The starting design was a 124-residue nanobody (VHH) modelled against a MOSC domain-containing protein from Intrasporangiaceae, which it met mainly through CDR2 and CDR3. All structures and effects described here are predictions from a structural model, plausible but not verified by experiment.

Target sequence: MNATVSSLYIYPDSDSPGQELDSVDVTPSGPEGNRSKKHAVHLVSVDDYVATHPKANIVLDMDASVLARLVGEVVRLGDCTLRVTQSPSQCAGVYAEVVTPGSIAVDDELQVATA

Starting nanobody sequence: DVQLVESGGGLVQPGGSLRLSCAASGFTFSKYNMSWFRQAPGKEREFIGAILYRGGRTYYAVSEKGRFTISRDNSKNTLYLQMNSLRPEDTAVYYCAAKKSIKGLLDPRAYDYWGQGTLVTVSS

Co-folded model of the target and the binder:
Amino acid sequence: MNATVSSLYIYPDSDSPGQELDSVDVTPSGPEGNRSKKHAVHLVSVDDYVATHPKANIVLDMDASVLARLVGEVVRLGDCTLRVTQSPSQCAGVYAEVVTPGSIAVDDELQVATA
Amino acid sequence: DVQLVESGGGLVQPGGSLRLSCAASGFTFSKYNMSWFRQAPGKEREFIGAILYRGGRTYYAVSEKGRFTISRDNSKNTLYLQMNSLRPEDTAVYYCAAKKSIKGLLDPRAYDYWGQGTLVTVSS
């Protein structure tokens, strides 16, 4: 799959506009510096990010429909692997949990890995 | 020294076509998202569309859907805008702009680099 990380964000608190990063260390609880959330990681397509600006951590250069079909899959980005768990009911993208902690950087390629 | 230089503007009749170019230097063009904006007299600078640096994905303002096509050639450090079915309301100064992040893609205040603009006049 040729999808890549377009941008990375952390949201230290719920009222801030977020901090854009060139790379981020992802811990078992989510991107380092992000506020505590029920879902550790939030991924979104670039089109959905531009349209609605959800408070997502990882913006991917891929179609939103393709991203939605990854629910149930394990994906690798950089040194990190994530299990895509569900689509949110009220915003765009997908949620994921952390399988293998590691660093993610802009331009990292998304690879689908069946666990 | 960063430069973006638009060219290809001019006078064109309604219904006509025009192709704008934006020559870039002084930064790594292949690592920047590129956009076109325009500004008519007395109006705010208006987003036309963007082409992302990886994958070539394009995003257009809803009002320009179907008439304008954005492309880029990384080997020539050049951004293009193909404009078809031109109308008098397309008369404006056209600007290219560059940013690394997609945050604020539609917001002209969020762009790192700007060209000086090229005038397009659509008149019968």

Residues are numbered sequentially along each chain, not by an antibody scheme. The binder's Leu52, Tyr59, Ile102 and Leu105 lay against a hydrophobic patch formed by the target's helical Val46, Tyr49 and Val50 and its strand residue Val59. Binder Arg57 paired with target Asp47, Asp61 and Asp63, while binder Lys31, Tyr53 and Arg54 sat by target Asp107 and Thr4. In CDR3, Ser101 and Lys103 reached the target loop running from Pro17 to Glu20.

The first design carried I102R, replacing a CDR3 isoleucine that rested against target Val46, Tyr49 and Val59. Predicted binding was reduced relative to the start. The nanobody could not be placed reliably, probably because a long, charged side chain is costly to bury among nonpolar groups.

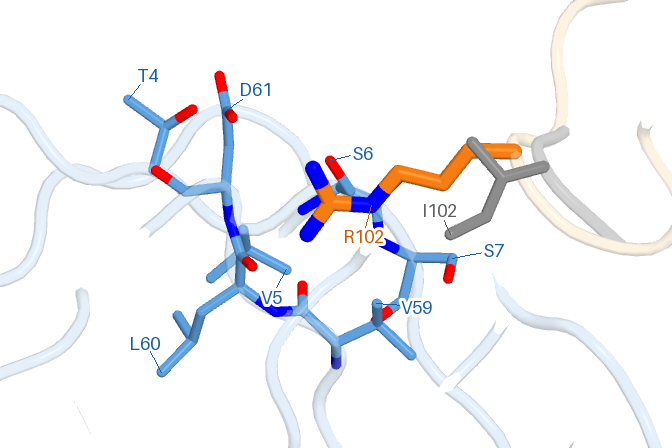
I102R laid onto the earlier design's pose, with the old side chain in gray, the new one in orange and target residues, including Ser6, Val59 and Asp61, in blue. The close-ups each come from a single predicted structure, whose polar contacts are dashed; some don't hold up in repeat predictions, and the text doesn't count them.

Y59D/I102F/K103Y altered the same isoleucine along with binder Tyr59, which touched target Val50, and Lys103, which lay on target Tyr9 and hydrogen-bonded to the backbone of Pro17 and Gly18. The combination was predicted to be deleterious, and its pose was uncertain. A carboxylate beside Val50 or crowding at position 102 could have been responsible, but the effects were not separable.

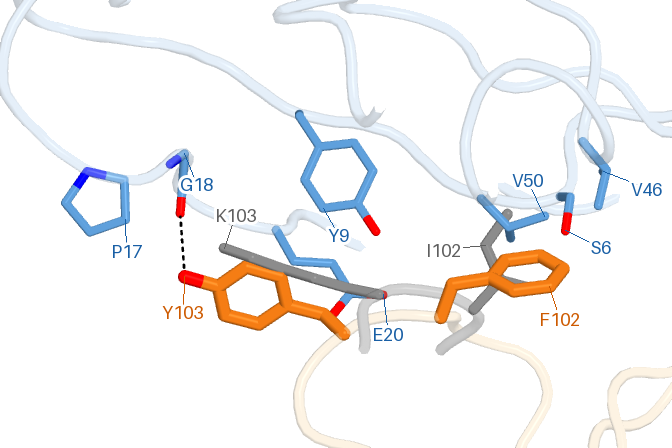
I102F and K103Y with target residues including Tyr9, Pro17, Val46 and Val50.

In L52G/L106P, one mutated leucine had contacted target Val46 from CDR2 and the other had grazed Val50 from CDR3. Predicted binding fell, and no dependable pose emerged. Glycine removes a nonpolar side chain and proline restricts the backbone, so lost packing and a distorted loop were both possible causes.

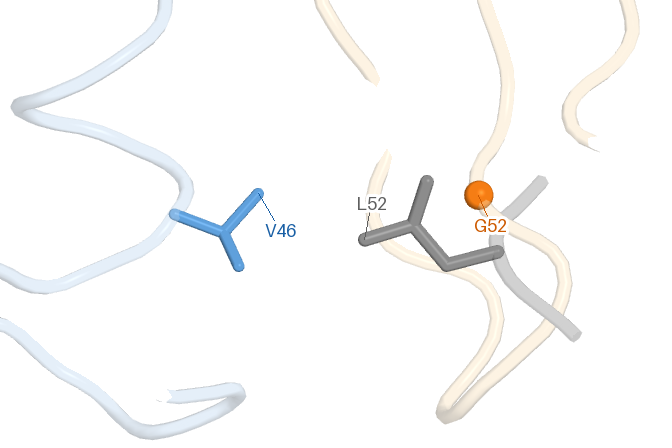
L52G beside target Val46.

L52T/S101W/I102T changed the binder's Leu52 and Ile102, both on the hydrophobic patch, and Ser101, which hydrogen-bonded to target Glu20. This design was predicted to bind less well than the start. Its contacts could not be assigned, although the smaller, more polar threonines would be expected to cover the patch poorly.

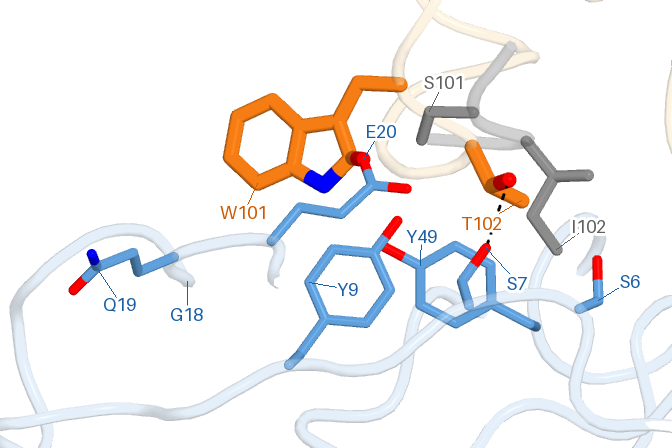
I102T and S101W with target residues including Tyr9, Glu20 and Tyr49.

Y53A/R54K/K103L replaced binder Tyr53 and Arg54, hydrogen-bonded to target Asp107 and Thr4 respectively, together with Lys103 at the Pro17 loop. The mutations reduced predicted binding. No pose was well defined, and giving up several polar contacts at once may have been the cause.

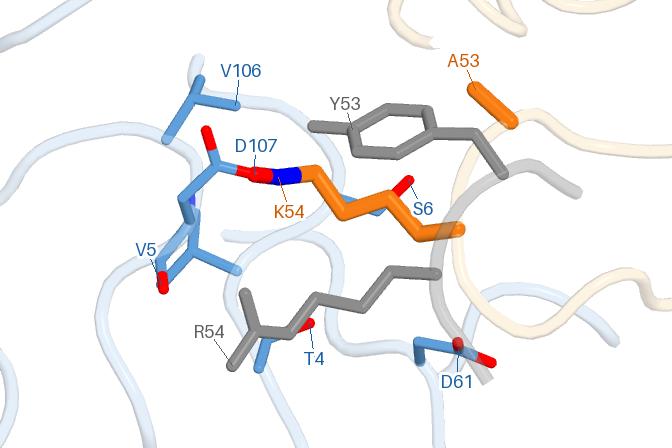
R54K and Y53A with target residues including Thr4, Val106 and Asp107.

K31H/R57E acted on two basic binder residues: Lys31, paired with target Asp107, and Arg57, which lay across target Val46 and Met62 and formed salt bridges with Asp47, Asp61 and Asp63. The predicted effect was deleterious, leaving the start as the running best. The model gave no reliable placement, but a glutamate facing this acidic cluster would probably be repelled.

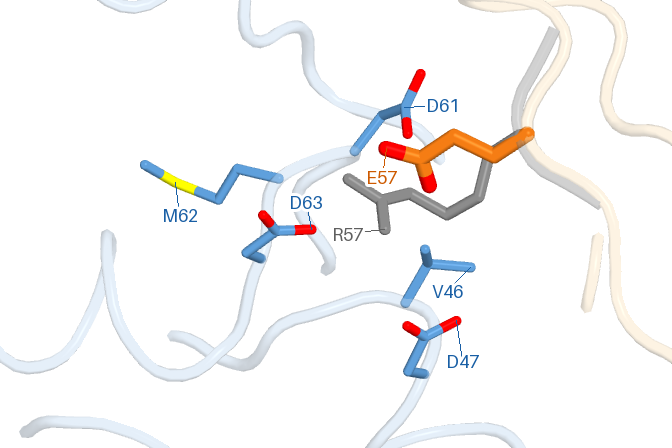
R57E laid onto the earlier design's pose, with target Val46, Asp47, Asp61, Met62 and Asp63.

The single mutation L106F exchanged the CDR3 leucine that only brushed target Val50. Predicted binding improved, and the design became the running best. Phe106 packed against Val50, suggesting that the larger ring spanned a gap to the helix that leucine had left open.

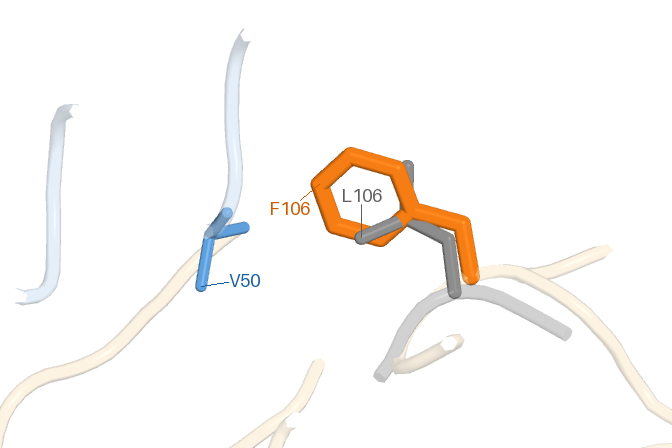
L106F beside target Val50.

On this background, K31N/I102L/K103L replaced the lysine paired with target Asp107, the isoleucine on Tyr49 and Val59, and the lysine bonded to the Pro17 backbone. Predicted binding was essentially unchanged, and the mutations were not carried forward. Binder Asn31 made no persistent contact and Arg54 lost its hydrogen bond to target Thr4, whereas Leu102 met target Val46 and Tyr49 and Leu103 met His53. New nonpolar packing may have offset the polar losses, and neither lysine appeared indispensable.

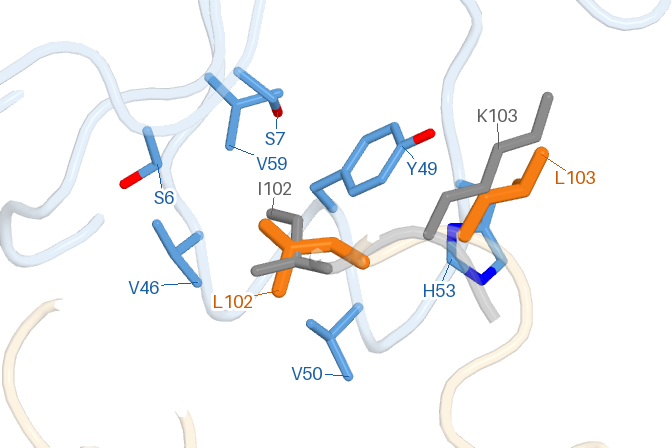
I102L and K103L with target residues including Val46, Tyr49, His53 and Val59.

R54K/G104Y/R109D was also built on the L106F design. There, binder Arg54 contacted target Thr4, Ser6 and Asp107, Gly104 scarcely reached target His53, and Arg109 had no stable partner on the target. The set was predicted to be beneficial, and all three mutations entered the running best. Tyr104 lay against His53 and hydrogen-bonded to it through its own backbone, while binder Lys103 gained contact with target Tyr49. Lys54 kept the Thr4 hydrogen bond and Asp107 salt bridge, and Asp109 remained out of contact. The new CDR3 packing was a plausible source of the gain, though this design alone could not establish that.

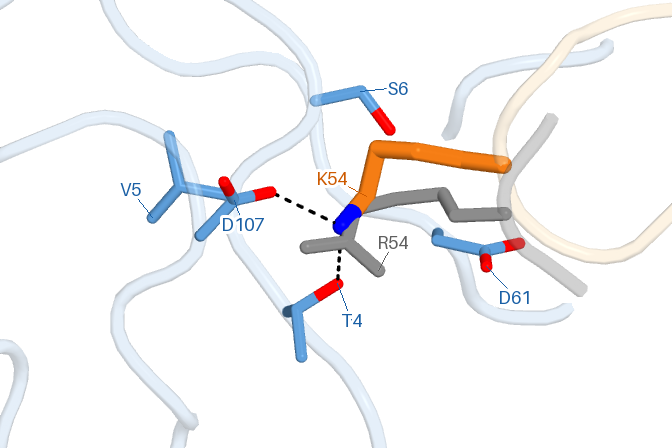
R54K with target residues including Thr4, Ser6 and Asp107.

Y104G then removed only the tyrosine resting on target His53. Predicted binding was reduced, so Tyr104 was retained. Glycine again made only marginal contact with His53, and a new hydrogen bond from binder Lys54 to the backbone of target Val5 did not compensate. The reversion isolated a contribution from the tyrosine, most likely its ring packing against the histidine.

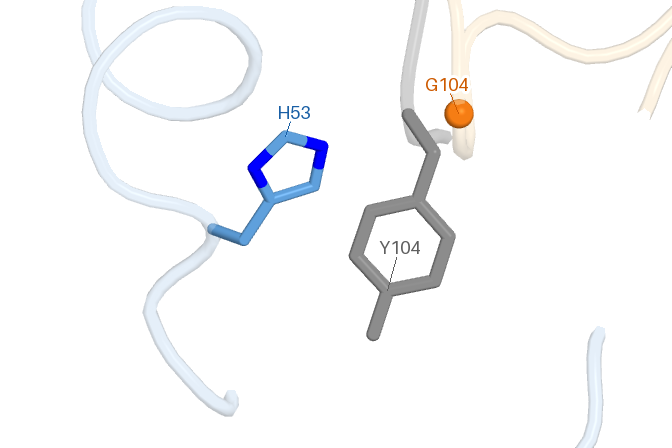
Y104G beside target His53.

R57Y/Y59K changed two CDR2 residues facing the target helix. Arg57 had touched Val46 and paired with Asp47 and Asp61, while Tyr59 had hydrogen-bonded to Asp47 and lain against it and Val50. Predicted binding dropped sharply, with no trustworthy pose. A lysine at position 59 apparently could not make up for the loss of both the arginine's salt bridges and the tyrosine's packing.

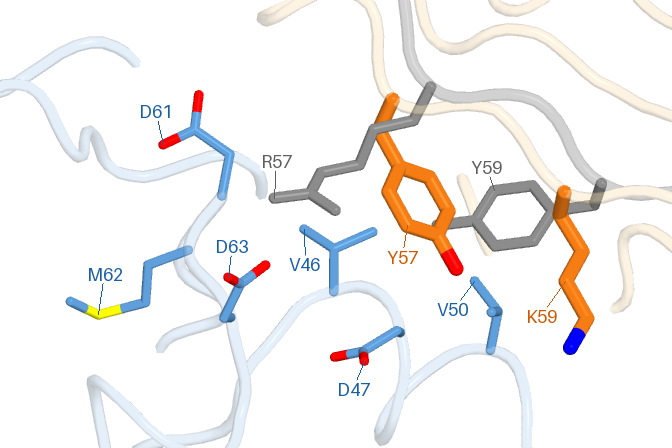
R57Y and Y59K with target residues including Val46, Asp47, Val50 and Asp61.

Y53G/K54R removed a binder tyrosine that by now only skimmed target Val106 and Asp107, and restored arginine in place of the lysine contacting Thr4, Ser6 and Asp107. The pair improved predicted binding and was adopted as the running best. Gly53 made no lasting contact, while Arg54 settled against Val106 and Asp107, keeping the salt bridge but not the Thr4 hydrogen bond. Removing the ring may have made room for the arginine, although neither mutation was tested alone.

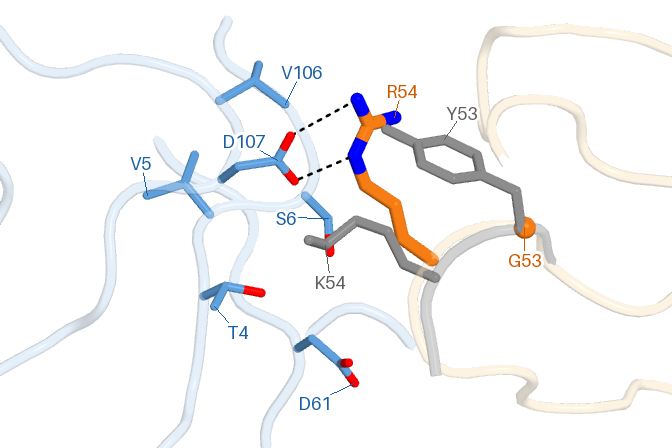
K54R and Y53G with target residues including Thr4, Ser6, Val106 and Asp107.

R54H/R57H/I102Y replaced the binder arginines at target Asp107 and at the acidic cluster, as well as the isoleucine on Tyr49 and Val59. It was predicted to be strongly deleterious, and the binding mode was unresolved. Histidine is shorter than arginine and mostly uncharged at neutral pH, so both acidic sites probably lost their partners. Tyrosine may also have been too bulky at position 102.

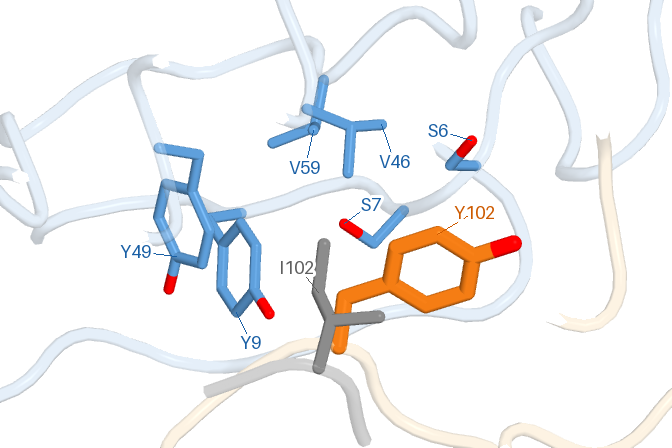
I102Y with target residues including Val46, Tyr49 and Val59.

In R57H/S101W, the mutated arginine had bridged target Asp47, Asp61 and Asp63, and the serine had hydrogen-bonded to Glu20. A large reduction in predicted binding followed. Trp101 preserved a hydrogen bond to Glu20 and added packing against it, whereas His57 touched Val46 and Asp61 but formed no salt bridges. The missing charge at position 57 was therefore the likelier cause.

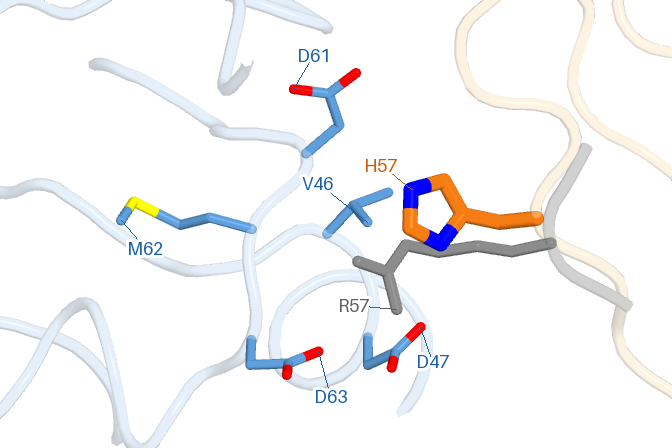
R57H with target Val46, Asp47, Asp61, Met62 and Asp63.

F106V substituted valine for the binder phenylalanine lying on target Val50. The design had weaker predicted binding than the running best. The new valine made no consistent contact with the target. Together with the marginal contact of the original leucine, this suggested that the position needed reach as well as hydrophobicity.

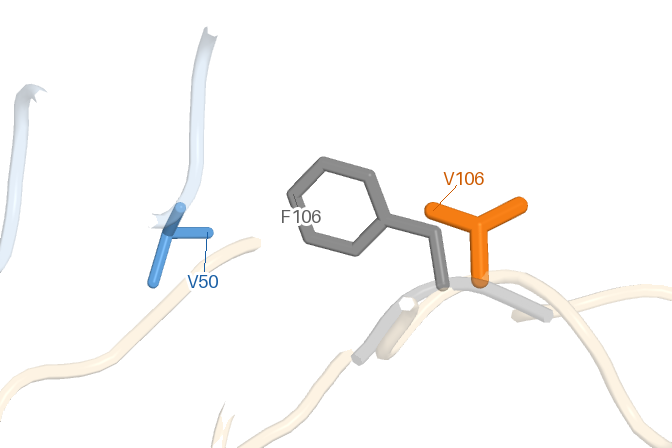
F106V beside target Val50.

R57G removed the binder side chain that lay against target Val46 and Asp47 and paired with the acidic cluster. Predicted binding was greatly reduced, and the running best was kept. Gly57 did not engage the target. With no accompanying mutation, the loss could be assigned to Arg57, presumably through both its charge and its packing.

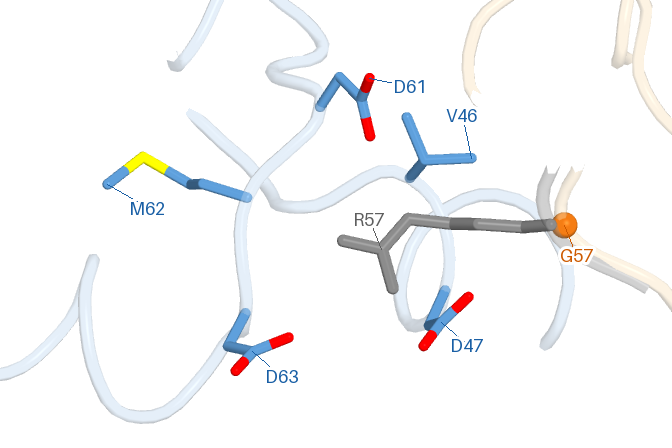
R57G with target Val46, Asp47, Asp61, Met62 and Asp63.

The best design overall was the one produced by Y53G/K54R, which differed from the start by Y53G/G104Y/L106F/R109D. Its predicted binding was much improved over the start, and its interface was modelled with moderate confidence.

Final nanobody sequence: DVQLVESGGGLVQPGGSLRLSCAASGFTFSKYNMSWFRQAPGKEREFIGAILGRGGRTYYAVSEKGRFTISRDNSKNTLYLQMNSLRPEDTAVYYCAAKKSIKYLFDPDAYDYWGQGTLVTVSS

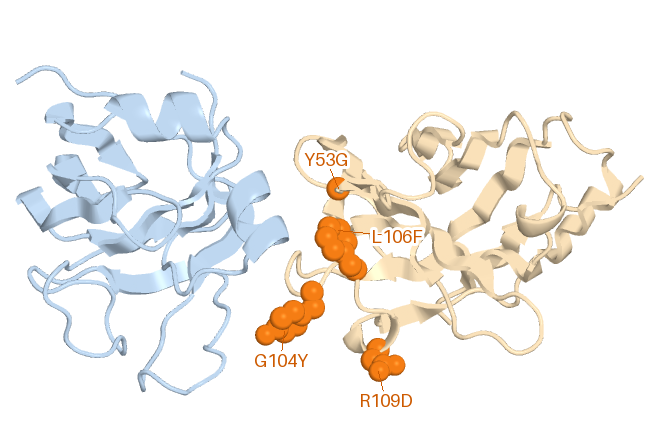
The whole final complex, with the target in pale blue, the binder in pale orange and the side chains that differ from the start as orange spheres.

Against this target, the predictions favored a long, positively charged side chain at binder position 57, where arginine faced target Asp47, Asp61 and Asp63. They also favored aromatic rings in CDR3, with Tyr104 on target His53 and Phe106 on target Val50, each supported by a single mutation. Position 102 appeared to suit a medium-sized aliphatic residue, isoleucine or possibly leucine, against the hydrophobic patch. Support for binder Arg54 at target Asp107, glycine beside it at position 53, and Leu52 and Tyr59 near the target helix came only from combined mutations, and no contact explained a role for Asp109. The predictions argued against replacing Arg57 with a neutral or acidic residue, putting a charged residue such as arginine at position 102, and shrinking the side chains at positions 104 and 106.